# Nanobody contacts with a molybdopterin synthase sulfur carrier subunit

A strand phenylalanine, touched by several binder side chains at once, marks this site on the molybdopterin synthase sulfur carrier subunit from Halieaceae. The structures described here are models, and every effect on binding comes from computation rather than experiment.

Target sequence: MIKVLFFGQVRELLGCDEKRIPFDSASADLDGLQAVLCADGGDAWREVLQQENMIRAVNQEVASGNPPLTDGDEVAFFPPVTGG

Starting nanobody (VHH): QVQLVESGGGLVQPGGSLRLSCAASGFTFSYADMTWVRQAPGKGPEWIAVIFDTGTRIRTDSTKGRFTISRDNAKNTLYLQMTSLKPEDTALYYCAKGPEGKHYDDADYRGPGTQVTVSS

The predicted pose of the binder on its target:
Amino acid sequence: MIKVLFFGQVRELLGCDEKRIPFDSASADLDGLQAVLCADGGDAWREVLQQENMIRAVNQEVASGNPPLTDGDEVAFFPPVTGG
Amino acid sequence: QVQLVESGGGLVQPGGSLRLSCAASGFTFSYADMTWVRQAPGKGPEWIAVIFDTGTRIRTDSTKGRFTISRDNAKNTLYLQMTSLKPEDTALYYCAKGPEGKHYDDADYRGPGTQVTVSS
């Protein structure tokens, strides 16, 4: 299972603070996991999660690119955190 | 009225460590997401870590895992533990209320900062 956490405006817009996704070939990397979330949640989830500026983190560190995932990973989605 | 006051900065040699503190008042600290941001000379602000109301911590890769954010809700205090400091870490470090704080330079939502200077 992959534990998926949502924070800030993402949590509020989705009405969801946590979701668990089976670890399999569809969720074996960060882009794949995000696609599973969008397929499960439909248009409302795609509109929120597919924003270009979405922050994605794996195991408490901001991710760059499309890292692979492993079973038991924790993934987080939240809006941009900028100093300006 | 949000009030945040940072402390713990100073001059430190490369490879050294510092622990920054951010004393908070004027809001319910335990309900807030809290952020550390730094601003190097001649650069814009850069967030480096966030800790959410749930206690979950996320940090950027810019510090290469050398900095750890934490909070003590009983003391209304946010911390940043800095290790293996490098000259490029030289900056004004300030805390801010909220990851949706698109007002990190807004005095109402951030502290005045504490200077960290890493130099031999």
């Amino acid at each position: 299972m992959i534990k998926v956490l949502f924070f800030g405006q993402v949590r509020e817009l989705l009405g969801c603070d946590e979701k668990r996704i089976p670890f399999d070939s569809a969720s074996a990397d960060l882009d794949g996991l995000q696609a599973v979330l969008c397929a499960d949640g439909g248009d409302a989830w795609r509109e929120v999660l597919q924003q270009e500026n979405m922050i994605r983190a794996v195991n408490q560190e901001v991710a760059s690119g499309n890292p692979p995932l492993t079973d038991g990973d924790e993934v987080a989605f939240f809006p941009p955190v900028t100093g300006g | 009225q949000v009030q945040l006051v940072e402390s713990g900065g100073g001059l430190v040699q490369p490879g050294g460590s510092l622990r920054l503190s951010c004393a908070a008042s004027g809001f319910t600290f335990s309900y807030a997401d809290m952020t550390w941001v730094r601003q190097a000379p001649g650069k814009g602000p850069e967030w480096i870590a966030v800790i959410f109301d749930t206690g979950t911590r996320i940090r950027t890769d810019s510090t290469k895992g050398r900095f750890t954010i934490s909070r003590d809700n009983a003391k209304n205090t946010l911390y940043l533990q800095m290790t293996s400091l490098k000259p490029e870490d030289t900056a004004l470090y300030y805390c801010a209320k909220g990851p949706e704080g698109k007002h990190y330079d807004d005095a109402d939502y951030r502290g005045p900062g504490t200077q960290v200077t890493v130099s031999s």

Numbering is sequential along each chain and follows no antibody scheme. The phenylalanine is target Phe78, initially met by binder Trp47, Val50, Phe52 and Ile58. Binder Arg59 pairs its backbone with target Gln60 and Val62 and forms a salt bridge with Glu61, while binder Tyr104 lies along the target's C-terminal tail, from Val81 to Gly83. Each step alters the working design, the best so far, and is compared with it.

## CDR2 and CDR3 around the target's phenylalanines

Step 1, F52L, replaces the CDR2 ring that rests against target Phe7 and Phe78. Predicted binding is greatly reduced. The binder cannot be placed with confidence, so it is only an inference that leucine lacks the flat surface these aromatic partners favor.

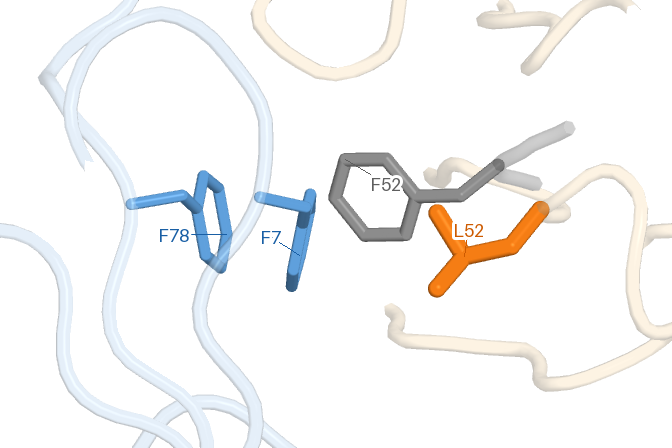
F52L, with the old side chain in gray, the new one in orange, and target Phe7 and Phe78 in blue. Dashes in these pictures mark polar contacts in a single prediction; the description keeps to bonds found in a majority of the models.

Step 2, D106Y, alters a CDR3 aspartate with no lasting target contact. It comes out ahead in the prediction and is carried forward. The tyrosine finds no stable partner either, but the binder moves: its Val50 trades target Phe78 for Val81, and its Tyr104 trades Val81 for Glu12. The benefit may be indirect.

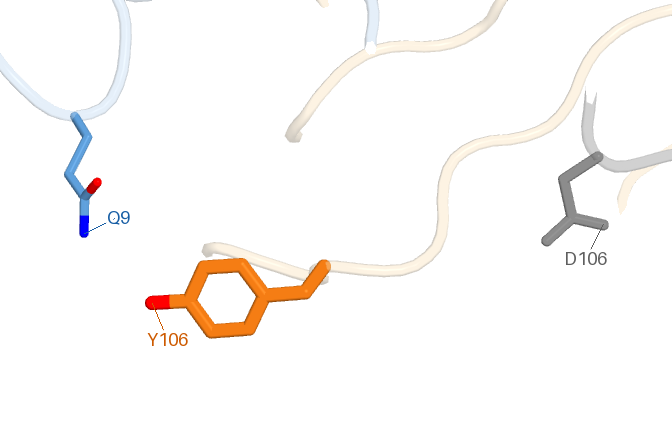
D106Y near target Gln9, with the old binder superimposed on the new pose.

In step 3, I58M changes a CDR2 residue lying against target Ala57, Gln60 and Phe78. It is predicted to impair binding severely. Methionine keeps Gln60 and Phe78 and reaches Phe7 and Ala76, but leaves Ala57 as the pose shifts. Compact, branched isoleucine probably fits this surface better.

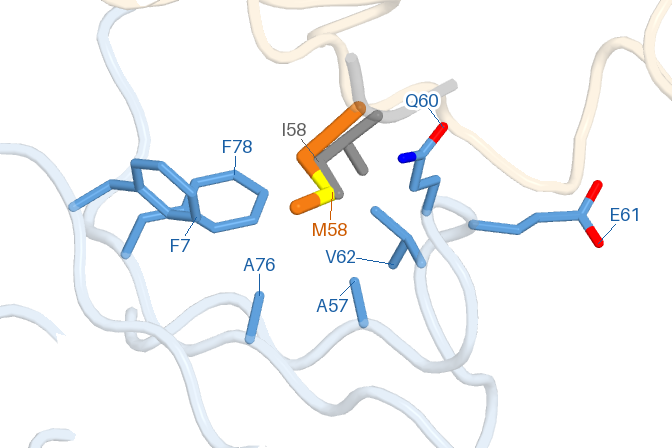
I58M among target residues including Phe7, Ala57, Gln60, Ala76 and Phe78.

Step 4, Y104D, replaces a CDR3 tyrosine that now touches target Gly8, Gln9 and Glu12, hydrogen-bonding to the backbone of the first two. Predicted binding is reduced. Aspartate holds no steady contact, and although contacts appear elsewhere, binder Thr35, Trp47 and Val50 all lose target Val81. A short acid seems unable to replace the ring's packing.

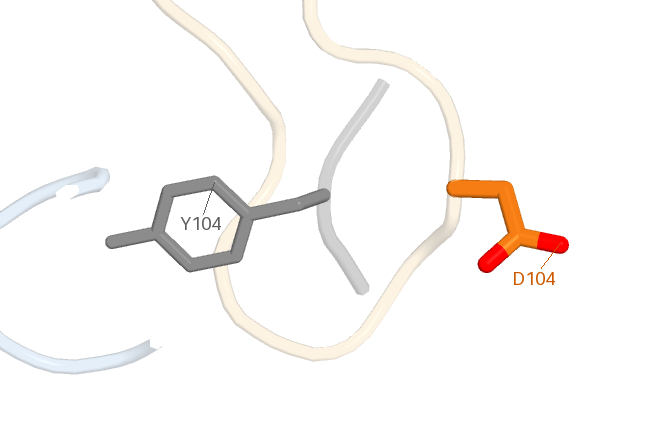
Y104D, with the old binder overlaid on the new pose and no target residue close enough to draw.

Step 5 repeats F52L with Tyr106 present and binder Phe52 still against target Phe7 and Phe78. The variant comes out far behind in the prediction. Again no reliable pose emerges, suggesting that Tyr106 cannot compensate for the missing ring.

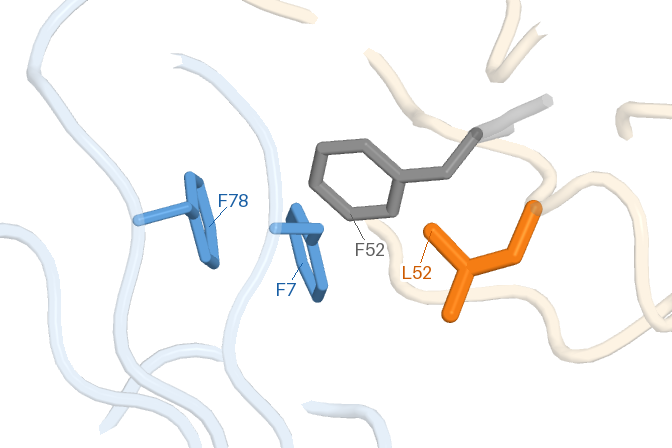
F52L beside target Phe7 and Phe78.

Step 6, F52Y, adds a hydroxyl to the same ring at target Phe7 and Phe78. Predicted binding is sharply reduced. The model offers no trustworthy placement; perhaps this nonpolar patch has no room or partner for a polar group.

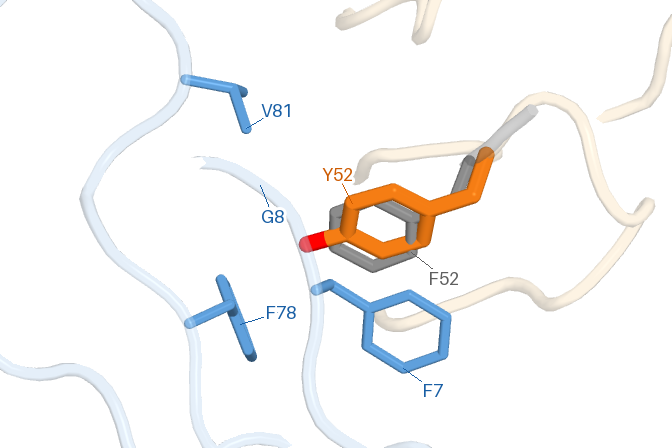
F52Y with target Phe7, Gly8, Phe78 and Val81.

In step 7, Y104E puts a longer acid in place of the tyrosine touching target Gly8, Gln9 and Glu12. This is predicted to impair binding. Glutamate makes no lasting contact, and binder Trp47 and Val50 lose target Val81, despite gains elsewhere at Phe78 and Thr82. Lost ring packing is a likely cause, and target Glu12 may also repel both acids.

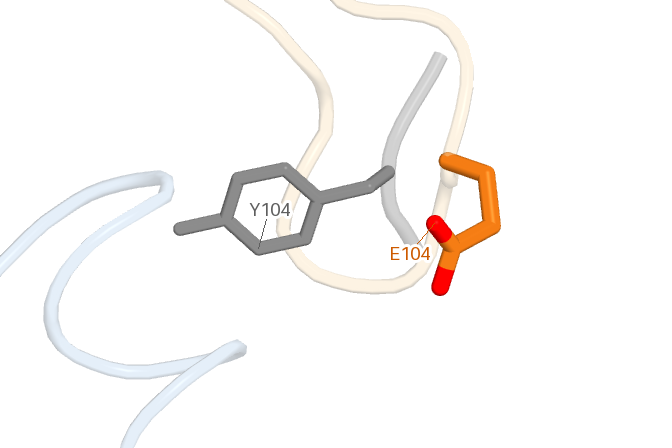
Y104E, with the old binder overlaid on the new pose and no target residue within drawing range.

## Around target Arg11 and Val81

Step 8, D53E, lengthens the CDR2 acid that forms a salt bridge with target Arg11. Predicted binding is essentially unchanged, and the working design keeps Asp53. Glutamate preserves the bridge, so charge appears to matter more than length.

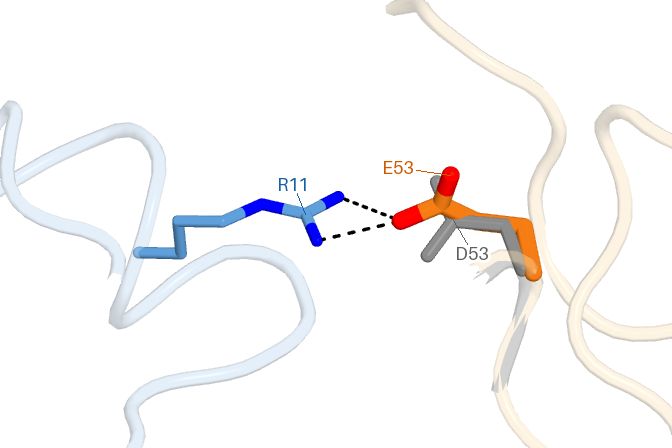
D53E opposite target Arg11.

Step 9, T35V, exchanges a hydroxyl for a methyl on a CDR1 residue touching target Val81. The change is predicted to improve binding and joins D106Y in the working design. Valine contacts both Val81 and Thr82, and its similar but nonpolar shape plausibly suits the target valine better.

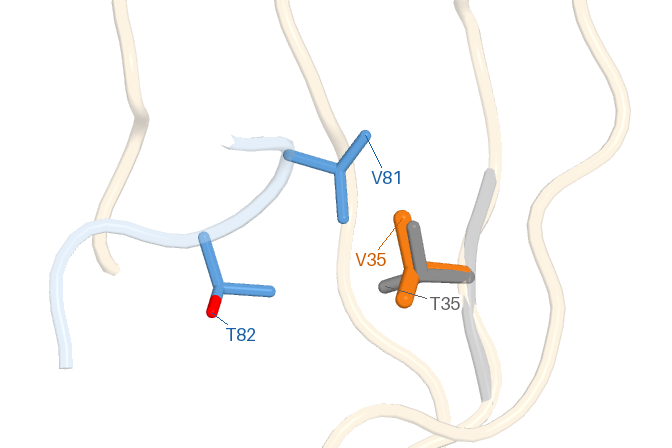
T35V with target Val81 and Thr82.

In step 10, G101N adds a side chain to a CDR3 glycine that grazes target Glu12. The variant comes out about level in the prediction and is set aside. Asparagine only brushes Arg11 and Glu12, consistent with a position at the rim.

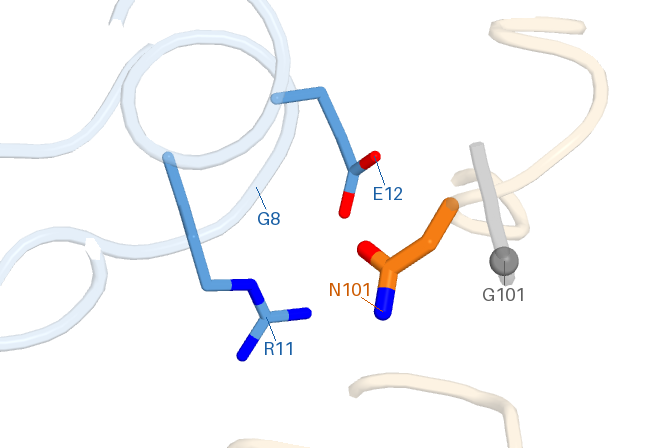
G101N near target Gly8, Arg11 and Glu12.

Step 11, G98L, enlarges a CDR3 glycine in marginal contact with target Val81. Predicted binding is improved, and the working design becomes T35V/G98L/D106Y. Leucine itself hardly reaches Val81, but the pose changes. Binder Val50 and Tyr104 gain target Phe78, and Tyr104 pairs its backbone with target Pro80, while binder Val35 and Val50 give up their tail contacts. Leucine may act by reshaping or stiffening CDR3.

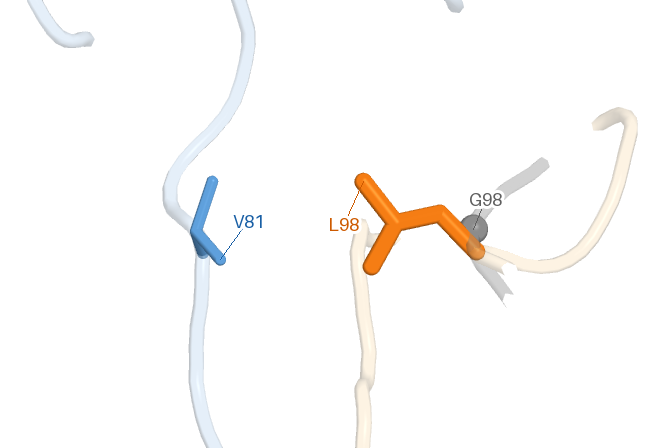
G98L near target Val81.

## The target's tail and aromatic patch

Step 12, Y106L, replaces a CDR3 tyrosine that by now lies along target Val81, Thr82 and Gly83, with a backbone hydrogen bond to Thr82. It comes out behind in the prediction. Leucine keeps these contacts, but amid other rearrangements binder Tyr104 loses target Gly8 and Phe78, and binder Ala107 loses Gly83. The larger ring may help position its neighbors.

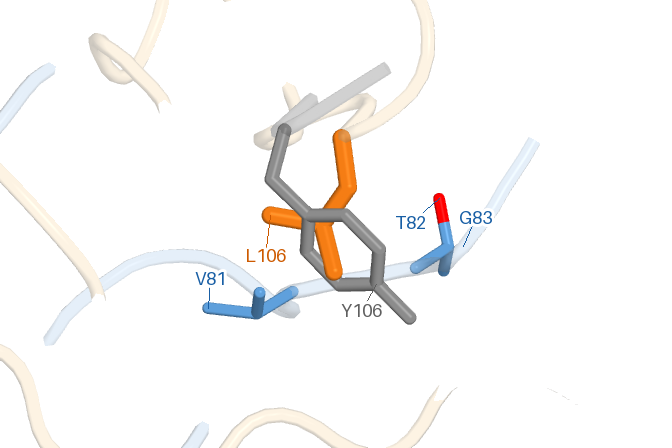
Y106L along target Val81, Thr82 and Gly83.

Step 13, Y104G, removes the side chain of a residue that now touches target Gly8, Phe78, Pro79 and Val81. It also hydrogen-bonds to the Gly8 backbone and pairs its own backbone with Pro80 and Thr82. Predicted binding is reduced. Glycine retains none of these contacts, suggesting that the ring holds the main chain in place too.

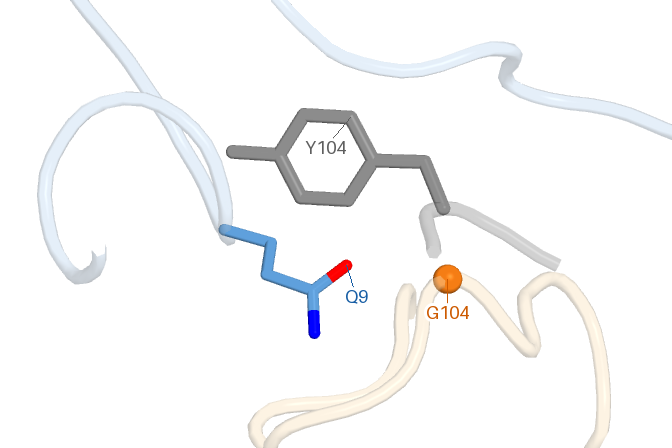
Y104G near target Gln9, with the old binder superimposed on the new pose.

In step 14, F52H brings a smaller, polar ring to the CDR2 contact with target Phe7 and Phe78. It is predicted to impair binding greatly. In a shifted pose, histidine keeps Phe7 and hydrogen-bonds to target Asp17 and the Phe6 backbone, but loses Phe78. Binder Asp33 gains contacts, including a salt bridge with target Arg11, yet these apparently cannot replace nonpolar packing across both phenylalanines.

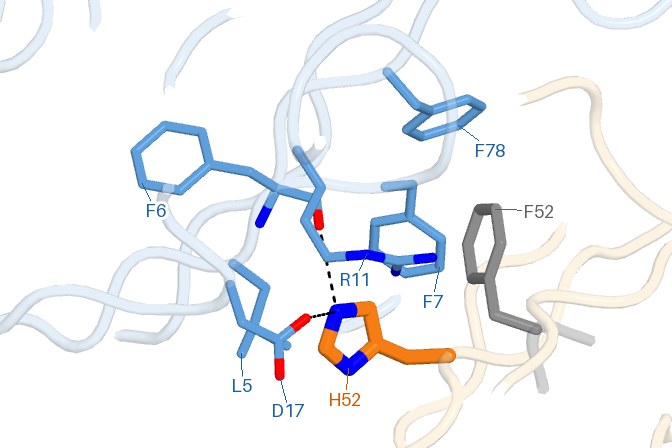
F52H with target residues including Phe6, Phe7, Arg11, Asp17 and Phe78.

Step 15, Y104W, enlarges the CDR3 ring that spans target Gly8, Phe78, Pro79 and Val81. The variant comes out behind in the prediction. Tryptophan keeps the packing and backbone pairing and adds target Phe7, but lacks the hydrogen bond to Gly8. Tyrosine's combination of ring and hydroxyl therefore seems to matter.

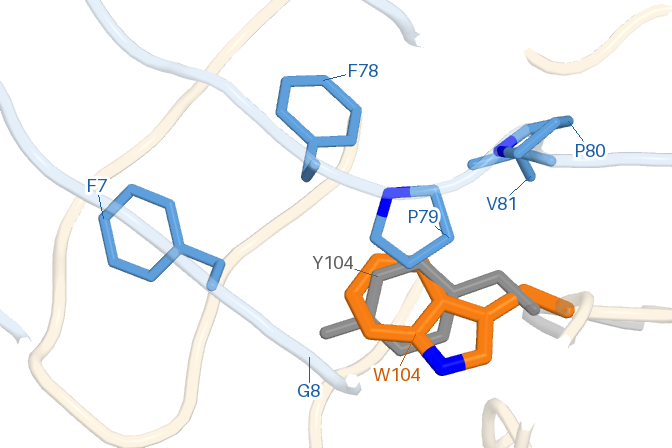
Y104W among target Phe7, Gly8 and Phe78 through Val81.

Step 16, F52W, tries a larger ring where the binder's phenylalanine meets target Phe7 and Phe78. Predicted binding is reduced, though less severely than with the earlier replacements here. Tryptophan keeps both partners, but binder Val50 loses Phe78, possibly through crowding.

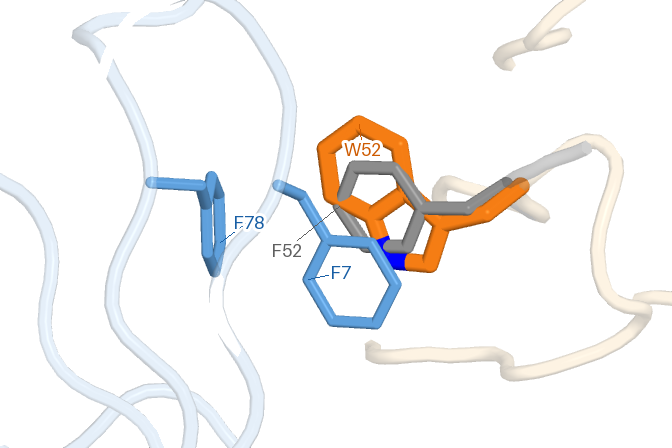
F52W against target Phe7 and Phe78.

## The edges of the interface

In step 17, D105Q replaces a CDR3 aspartate hydrogen-bonded to the backbone of the target's terminal Gly84. The change is predicted to impair binding. Glutamine has no stable partner, and the binder shifts, gaining contacts at target Val81 and Glu12 while its Tyr104 loses Gly8 and Phe78. The aspartate may keep CDR3 aligned on the tail.

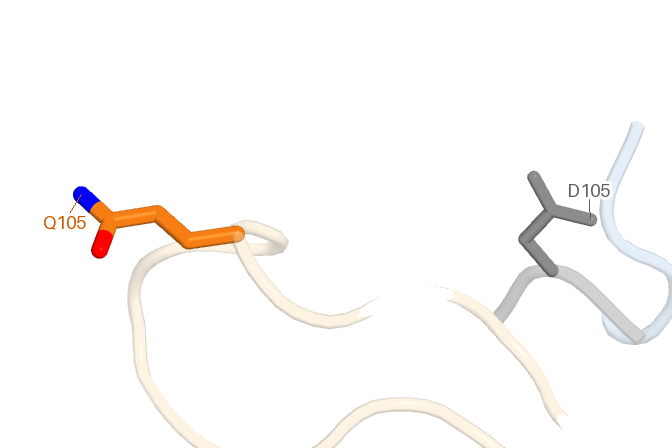
D105Q, with the old binder overlaid on the new pose and no target residue near enough to show.

Step 18, G101S, alters the CDR3 glycine that now just skims target Gln9. Predicted binding is about the same, so glycine stays. Serine makes only glancing contact with Gln9 and Pro79, probably too little to matter.

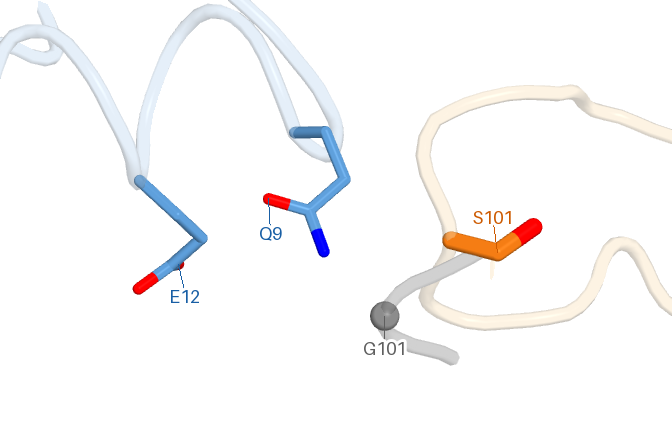
G101S near target Gln9 and Glu12.

Step 19, R57M, removes the charge from a CDR2 residue that scarcely reaches target Gln60. Predicted binding is effectively unchanged, and the change is not kept. Methionine settles against Gln60, but binder Arg59 loses its salt bridge with target Glu61, and the two effects may cancel.

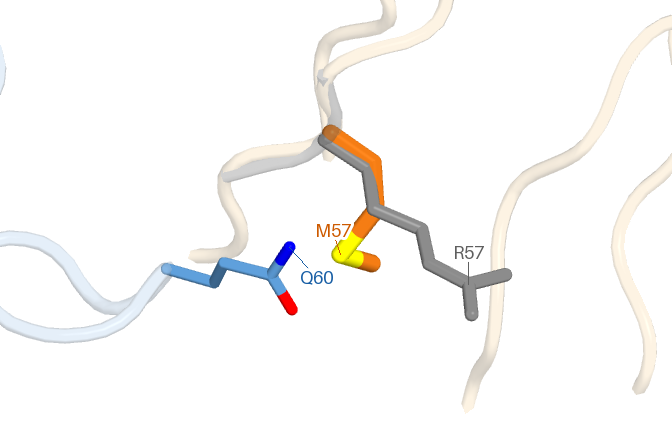
R57M beside target Gln60.

## The interface as a whole

The best design overall is T35V/G98L/D106Y. It comes out far ahead of the starting nanobody in the prediction, and its interface is modelled with confidence.

Final sequence: QVQLVESGGGLVQPGGSLRLSCAASGFTFSYADMVWVRQAPGKGPEWIAVIFDTGTRIRTDSTKGRFTISRDNAKNTLYLQMTSLKPEDTALYYCAKLPEGKHYDYADYRGPGTQVTVSS

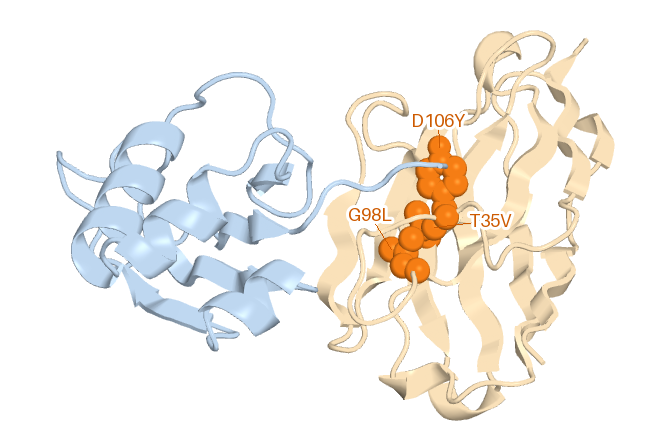
The final complex, with the target in pale blue, the binder in pale orange and the side chains changed by T35V/G98L/D106Y as orange spheres.

The predictions favor a binder that covers target Phe7 and Phe78 with closely fitted nonpolar side chains, above all Phe52 and Ile58, alongside Trp47 and Val50. An acid at binder position 53 meets target Arg11, and binder Arg59, never varied here, pairs with the target's Gln60 to Val62 loop. Along the tail, the predictions favor binder Tyr104 for packing and hydrogen bonding, Asp105 to reach target Gly84, and tyrosine at 106. Nonpolar Val35 and Leu98 are also preferred in the binder, although neither packs steadily on the target in the final pose. Binder positions 57 and 101 tolerate the changes tried without predicted gain.

The largest predicted losses come from a smaller or more polar residue at binder position 52 and from methionine at 58. The predictions also disfavor tryptophan at 52, an acid, glycine or tryptophan at 104, glutamine at 105 and leucine at 106.